Editing a minibinder against an EthD domain-containing protein

The starting design is a 91-residue minibinder that lays two helices against its target, an EthD domain-containing protein from Pseudomonadota. Every structure and outcome here comes from prediction, and no binding was measured.

Target sequence: MIKVIGLIKRRPDMTRQQFKDYWLNEHSKLERASLQKNPVQRIVVNFVEDNLVDEAPFDGMVEIYYASIEDMRHQWSSGHDGTMKADEANFCDPNFRIFFLAEEVEIGRKPIP

Starting design: SILSEEEFKILVEILKRNLQNVKEAISKLKNEKLSPSKRKEIYRYIKKVLANIKEYIKEYGVGEEDFDFEDLKKVIKEYEKVAKEDEEKNQ

Structure prediction before any mutation:
């Protein structure tokens, strides 16, 4: 599978809890619709819970999985659901949008007892 | 590129929410004590969202029957007034 990662900063007048609530209660409806109609295979959202070193310059990270690079490029080049991008302004800082294609490599895994 | 009827209705509702969020952000600039850094972030948010609303209206053919254009004009004017007042204080 091919993964796109998005780094998302919350709307500047929101708390982190408001940002999380909007994503899970409202934006997720659009994401689930996208999973039904588009070649997107899996969407995983990661919320910053705590900073282990320096403060993260973002509040959330989304992982978007496609079966192939071609599927990803088709969705990103055109045919995007314009509603999803428009909805970002309801909970994200539109001046902080970082999306990139990621190469996922597993270095190792601890066996489950 | 042309949205379905259902997708168009959803877009219109999202744009209404966008404008409401801008109104709330302007209200915070007017009524709350905010650091200069936070004020700058909120101004950048408002500016970008208002520009995006105008682009979406044009791109998807949103009409006066779908969206309150007079309200949008009032909000733009209010933002511009607040932004000018802050620039004058920094001059």
């Amino acid at each position: 599978m091919i993964k796109v990662i998005g780094l998302i900063k919350r709307r500047p007048d929101m708390t982190r809890q408001q940002f999380k609530d909007y994503w899970l209660n409202e934006h997720s409806k659009l994401e689930r619709a996208s999973l039904q109609k588009n070649p997107v295979q899996r969407i995983v959202v990661n919320f910053v819970e705590d900073n282990l070193v320096d403060e993260a310059p973002f509040d959330g990270m989304v992982e978007i999985y496609y079966a192939s690079i071609e599927d990803m490029r088709h969705q990103w080049s055109s045919g995007h659901d314009g509603t999803m991008k428009a909805d970002e302004a309801n909970f994200c800082d539109p001046n902080f949008r970082i999306f990139f294609l990621a190469e996922e490599v597993e270095i190792g895994r601890k066996p489950i007892p | 590129s042309i949205l379905s009827e259902e997708e168009f209705k959803i877009l219109v509702e999202i744009l209404k929410r966008n404008l409401q969020n801008v109104k709330e952000a302007i209200s915070k600039l007017k009524n709350e004590k905010l650091s200069p850094s936070k004020r700058k972030e909120i101004y950048r948010y408002i500016k970008k969202v208002l520009a995006n609303i105008k682009e979406y209206i044009k791109e998807y053919g949103v009409g006066e029957e779908d969206f309150d254009f007079e309200d949008l004009k009032k909000v733009i004017k209010e933002y511009e007034k607040v932004a000018k007042e802050d620039e004058e204080k920094n001059q």

On the binder's first helix, I10, L11 and I14 gather around target T83, with I14 also reaching A86 and D87. Binder R17 meets target Y22, E26 and N90, while binder N18 and N21 hydrogen-bond to that same N90. On the second helix, Y45 lies across target R11, P12 and P94, and binder V49 and Y56 rest against target A89 and A86 respectively. Salt bridges join binder E7 to target K37 and binder E41 to target K9.

Each mutant is made from and compared with the current lead, initially this design. Edits always name binder residues.

Q: Does N18V+K48Y+V49L favour binding or disfavour it?

A: It strongly disfavours it, by prediction. V18 keeps the backbone hydrogen bond to target N90, but valine cannot supply asparagine's side-chain bond. Y48 trades target N95 for A89, which V18 and L49 also touch, and binder E41, I42 and R44 lose links to the target's loops. Crowding around A89 may shift the second helix, though no single edit can be blamed.

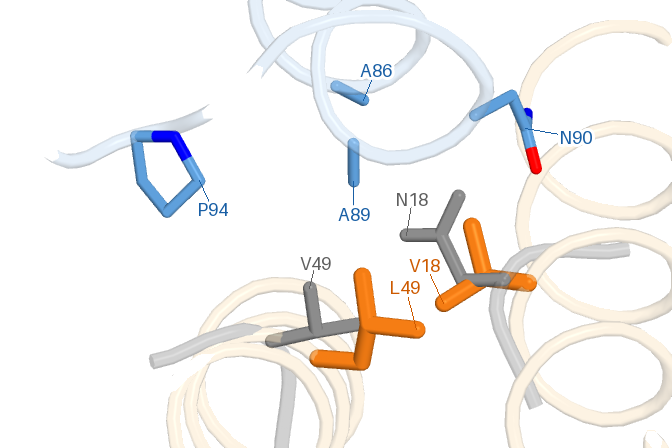
N18V and V49L near target A89, N90 and P94, with old side chains gray, new ones orange and target residues blue. The close-ups each come from a single predicted structure, whose polar contacts are dashed; a bond that most other predictions lack is treated as absent in the text.

Q: What is your verdict on E41S: a help, a hindrance, or neither?

A: Neither, really, in the prediction, so the lead stays. Serine still touches target P12 but gives up the salt bridge to target K9, while binder K28 gains one with target D13. The K9 pairing seems dispensable, or the new one compensates.

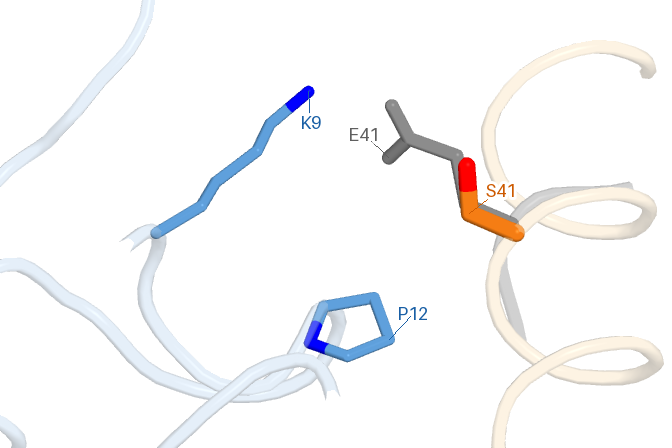
E41S beside target K9 and P12.

Q: Is the L11E+Y45A mutant a poorer binder than the current lead?

A: Yes, it is predicted to be far poorer. The model cannot place it reliably, so its contacts are unknown. The edits put a charge where leucine met target T83 and remove the ring that covered target R11, P12 and P94. Either could plausibly undermine the fit.

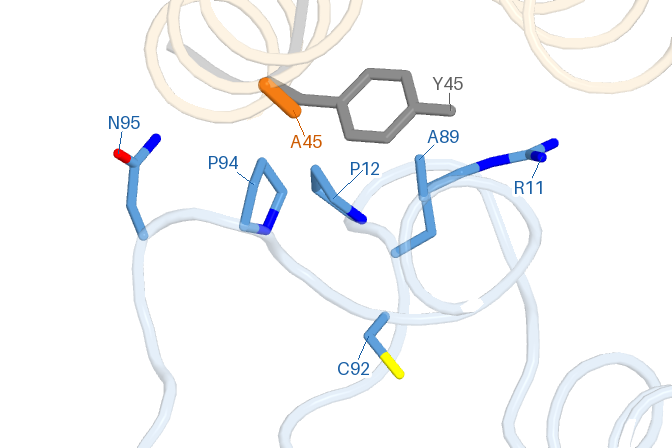
Y45A with target R11, P12, A89 and P94.

Q: Would you estimate that R17Y+K28R+K38R improves, impairs or maintains binding?

A: It is expected to impair it severely. Y17 still lies against target Y22 and N90, but loses arginine's hydrogen bond to Y22 and salt bridge to target E26. R38 keeps its bond to the target P12 backbone, whereas R28 drops its bond to the D13 backbone. Binder N18 also loses its backbone link to N90. Removing the charge facing E26 is a reasonable suspect, although it is not tested alone.

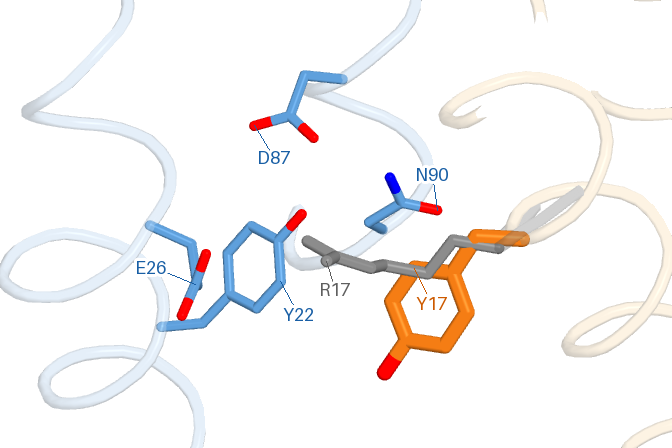
R17Y among target Y22, E26, D87 and N90.

Q: Is N21R+E24A+K28Q likely to harm binding?

A: Yes, it is predicted to be harmful. N21 hydrogen-bonded to target R11 and N90, whereas R21 brings a positive charge close to the positive R11. A24 loses a glancing contact with R11, Q28 lets go of target D13, and binder N18 no longer bonds to N90. Repulsion and lost polar contacts may both contribute.

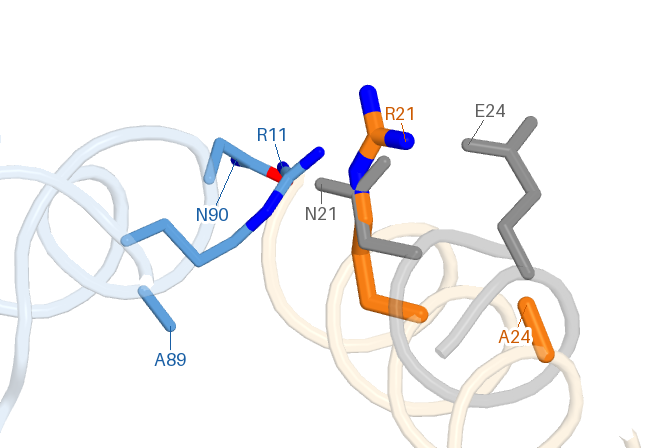
N21R and E24A near target R11, A89 and N90.

Q: What does I14N do to affinity for the target?

A: It lowers predicted affinity sharply. Asparagine stays against target A86 and D87 and adds a hydrogen bond to N90, but no longer reaches T83. Binder I10 picks up target L30, while binder N18 loses its backbone bond to N90 and V49 leaves target A89. This single edit suggests that nonpolar bulk against the target helix matters more here than another hydrogen bond.

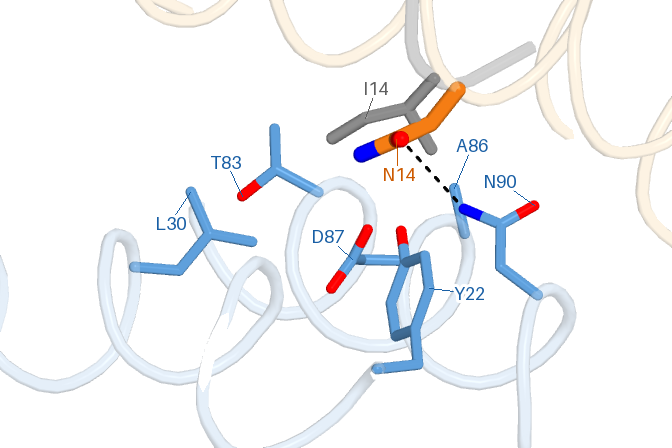
I14N with target T83, A86, D87 and N90.

Q: Does L11V+I14M+R44I favour binding or disfavour it?

A: The model has it heavily disfavouring binding, and finds no dependable arrangement for the complex. The edits reshape the side chains around target T83 and replace the arginine lying against target N95. Staying hydrophobic may not suffice near T83 if the shape changes, but that cannot be separated from R44I.

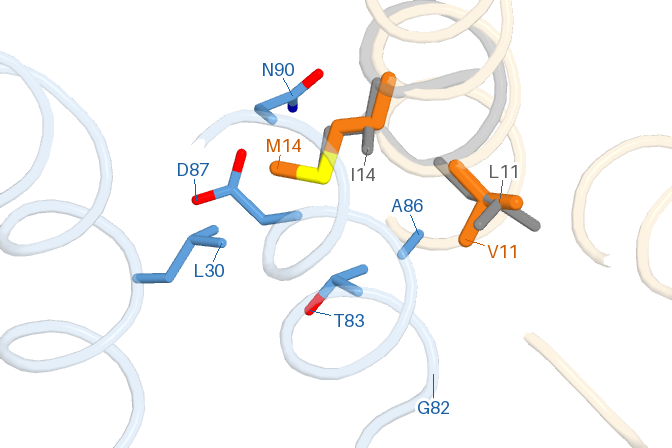
I14M and L11V near target L30, T83, A86 and D87.

Q: Is K48F a help, a hindrance, or neither?

A: A hindrance to predicted binding. Lysine lay along target P94 and N95, while phenylalanine touches only P94, and binder R44 loses its backbone hydrogen bond to N95. The mutant containing K48Y showed the same losses, suggesting that a rigid ring suits this loop less well than a flexible chain.

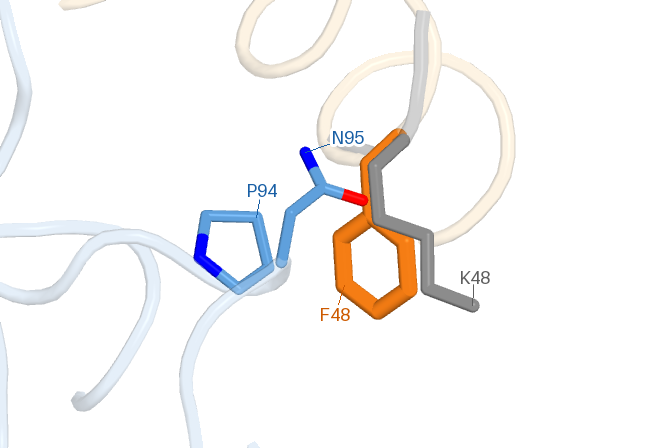
K48F beside target P94 and N95.

Q: Is the E7K+A25E mutant a poorer binder than the current lead?

A: Yes, a poorer one as modelled. K7 replaces the salt bridge to target K37 with a like-charge encounter, although it finds target D81 instead. E25 presses an acid against target D13, which alanine only grazed. Binder R17, N18 and E41 also lose contacts. Each edit brings like charges together, which may explain the decline.

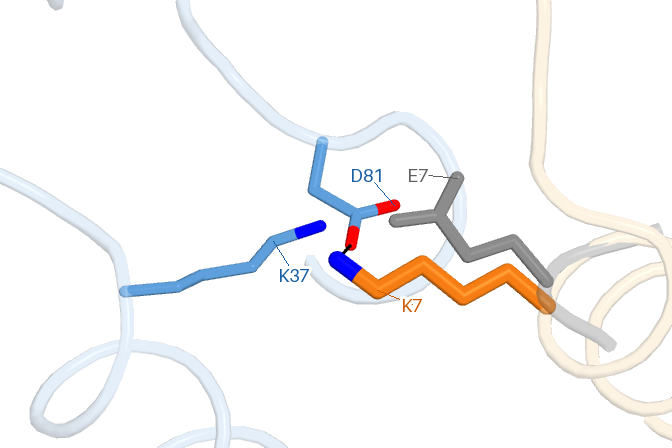
E7K with target K37 and D81.

Q: Is N18S+K40R likely to improve, impair or maintain binding?

A: It likely improves predicted binding, and this mutant becomes the current lead. S18 preserves asparagine's backbone and side-chain hydrogen bonding to target N90 with a smaller group. Position 40, on the second helix, has no lasting target contact as lysine or arginine. Serine may fit more easily, but the contacts do not explain the gain or show which edit earns it.

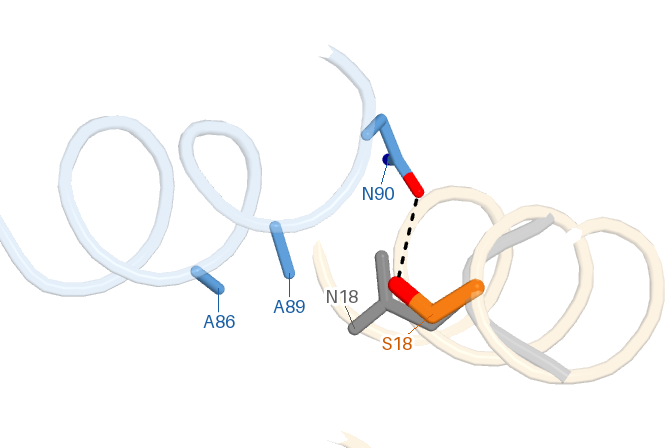
N18S near target A86, A89 and N90.

Q: Is E6Q likely to be harmful to binding?

A: No, it is predicted to be neutral and is not kept. Neither glutamate nor glutamine at this first-helix position holds on to the target. A salt bridge appears between binder E24 and target R11, without evident benefit.

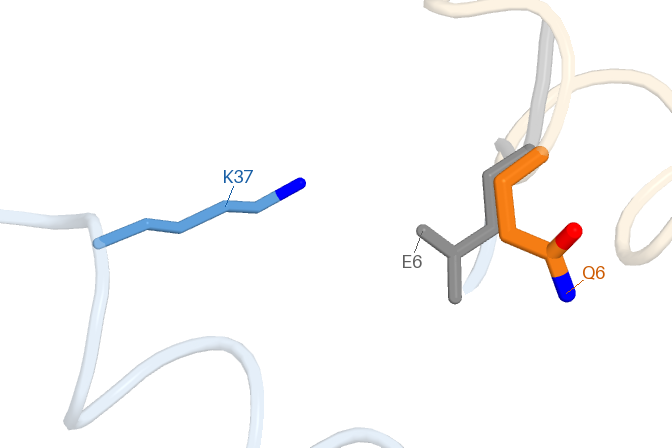
E6Q with target K37 nearby.

Q: Tell me, what does Y45K do to affinity?

A: It greatly lowers the computed affinity, leaving no trustworthy bound structure. Tyrosine covered target R11, P12 and P94 and hydrogen-bonded to the A89 backbone. Lysine would put a positive charge beside R11 and offer less nonpolar surface to the prolines. Together with the mutant containing Y45A, this suggests a need for substantial, uncharged bulk.

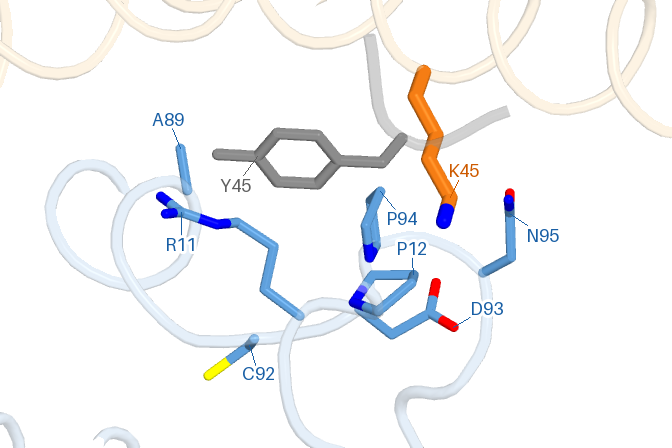
Y45K among target R11, P12, A89 and P94.

Q: Does V22Q favour binding or disfavour it?

A: It favours it in the model, and joins N18S+K40R in the current lead. This first-helix position makes no sustained target contact before or after, so the contacts give no explanation. Glutamine generally suits helices better than valine and might steady the one carrying binder S18 and N21.

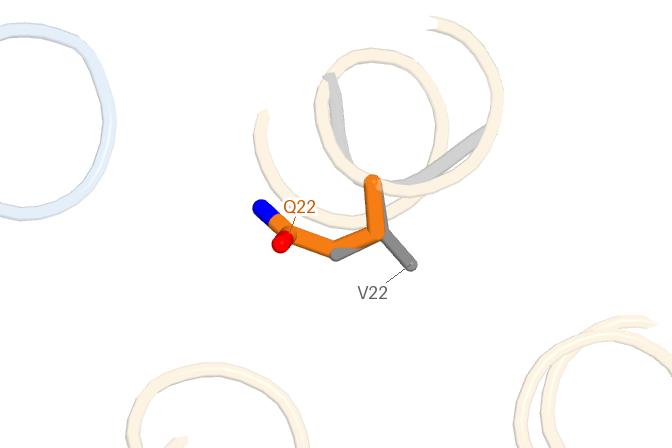
V22Q, with no target residue near enough to be drawn.

Q: How would you judge S18M+K28R+E41R: help, hindrance, or neither?

A: A predicted hindrance. M18 touches target A89 and keeps the backbone bond to N90, but loses the side-chain bond, as V18 did. R28 retains lysine's contacts with target D13. R41 gains a salt bridge to target D93 but now faces target K9 with a like charge. The lost bond or the repulsion could be responsible.

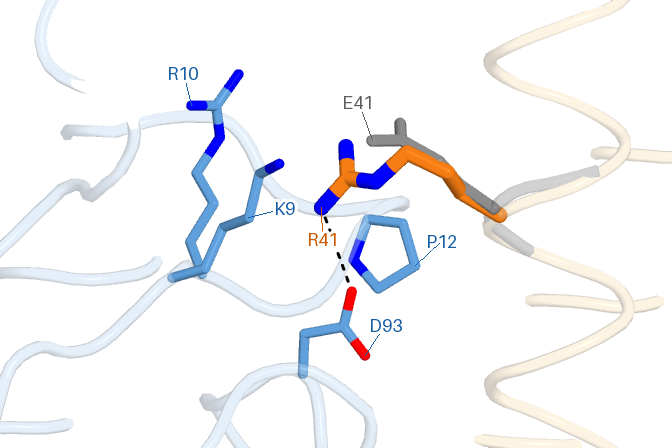
E41R with target K9, P12 and D93.

Q: Is the S18Q+Y56V mutant a poorer binder than the current lead?

A: Yes, much poorer by prediction. Q18 abandons target N90, bonding to the A86 backbone and touching A89 instead. V56, on the second helix, falls short of target A86, and binder E41 comes close to the similarly charged target D93. Glutamine may be too long to serve N90 as serine and asparagine do, though the lost tyrosine may matter too.

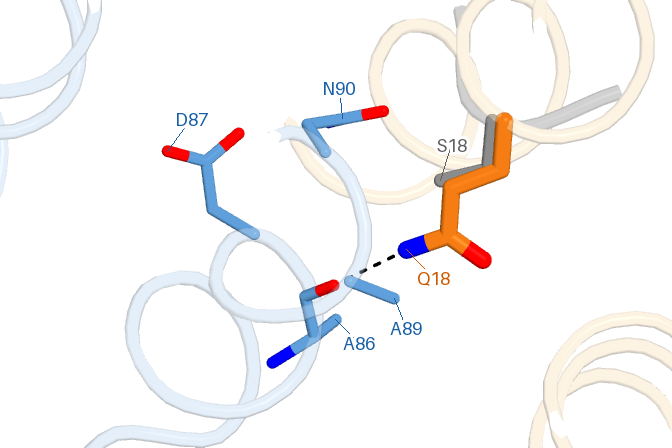
S18Q near target A86, A89 and N90.

Q: What is your estimate for L3V+N21E+Y56N: does it improve, impair or maintain binding?

A: It likely impairs it, according to the model. V3, in the binder's opening loop, newly brushes target G79. E21 forms a salt bridge with target R11 but gives up hydrogen bonding to N90, and N56 scarcely reaches target A86. Binder K28 pairs with target D13 but nears R11, and binder R17 loses its bond to target Y22. The new charge pairs apparently do not repay the losses.

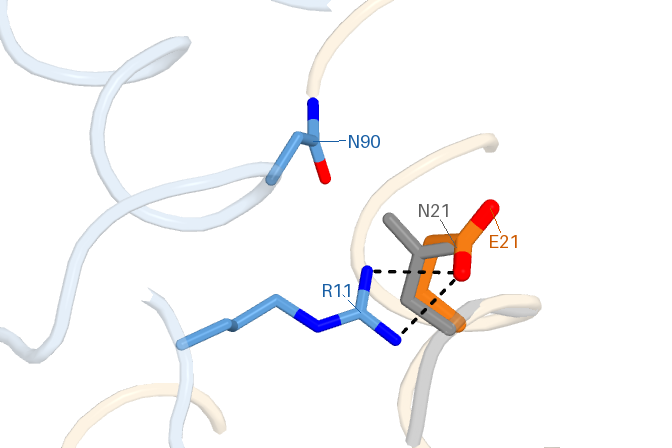
N21E beside target R11 and N90.

Q: Is I10K+I42Y+Y56I likely to harm binding?

A: Yes, the prediction is that it does. K10 contacts target L30 where isoleucine met T83. Y42 keeps isoleucine's contacts with target P12 and D13, and I56 still touches target A86. Binder L11, I14 and V49 gain contacts, but S18 loses its side-chain bond to target N90. That loss, or a charge in the nonpolar cluster around T83, may account for the result.

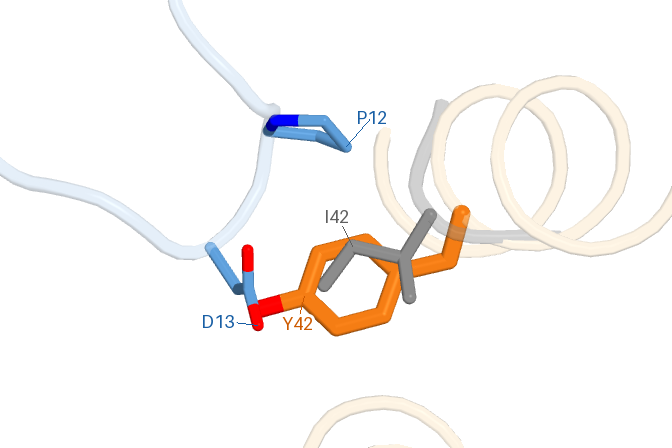
I42Y against target P12 and D13.

Q: What does S37E do to affinity for the target?

A: It leaves predicted affinity about unchanged, so the lead stands. Neither side chain at this second-helix position engages the target, which probably lets it tolerate the added charge.

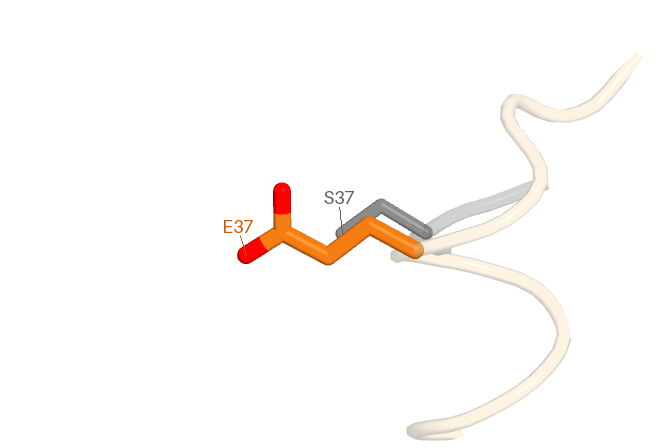
S37E, with no target residue within drawing range.

Q: Does K9E+Y43R+Y45M favour binding or disfavour it?

A: It favours predicted binding, and these edits are carried forward. Binder positions 9 and 43 stay clear of the target. M45 covers target R11, P12 and P94 as tyrosine did, without the hydrogen bond to the A89 backbone. Binder N21 now bonds to R11 through its backbone instead of resting against it, and binder K28 loses its bond to target D13. Position 45 thus seems to need neither ring nor hydroxyl, although the gain cannot be assigned to methionine alone.

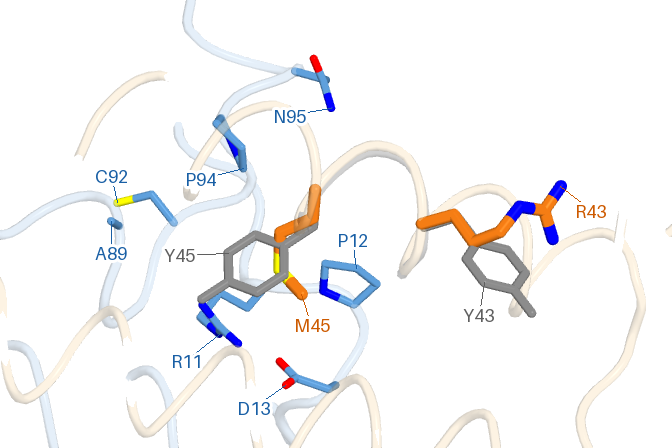
Y45M and Y43R, shown with target R11, P12, A89 and P94.

The best design overall carries K9E+N18S+V22Q+K40R+Y43R+Y45M. It is predicted to bind far better than the starting design, with a confidently modelled interface in which binder S1 also hydrogen-bonds to target H80.

Final design: SILSEEEFEILVEILKRSLQNQKEAISKLKNEKLSPSKRREIRRMIKKVLANIKEYIKEYGVGEEDFDFEDLKKVIKEYEKVAKEDEEKNQ

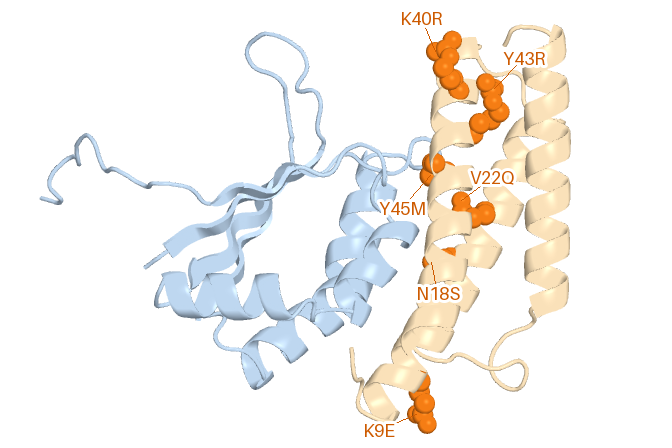
The whole final complex, with the target pale blue, the binder pale orange and side chains that differ from the start as orange spheres.

So what does this target want from a binder? The predictions favour nonpolar cover for the target helix bearing T83, A86 and A89, supplied by binder I10, I14, V49 and Y56, with the clearest evidence for I14. At binder position 45 they favour a sizeable uncharged side chain, methionine or tyrosine, spanning target R11, P12 and P94. Around target N90, the best models have short hydrogen-bonding residues, serine or asparagine at 18 and asparagine at 21, with binder R17 reaching target E26. This preference rests on combined edits. Flexible lysine at binder position 48 suits the target's P94 loop.

The predictions discourage asparagine at binder position 14, lysine at 45 and aromatic rings at 48. Less certainly, they discourage long or nonpolar residues at 18 and like charges facing target K9, R11, D13 or K37. An extra salt bridge is no guarantee of improvement, while positions away from the target deserve attention, since glutamine at binder position 22 improves the prediction without touching it.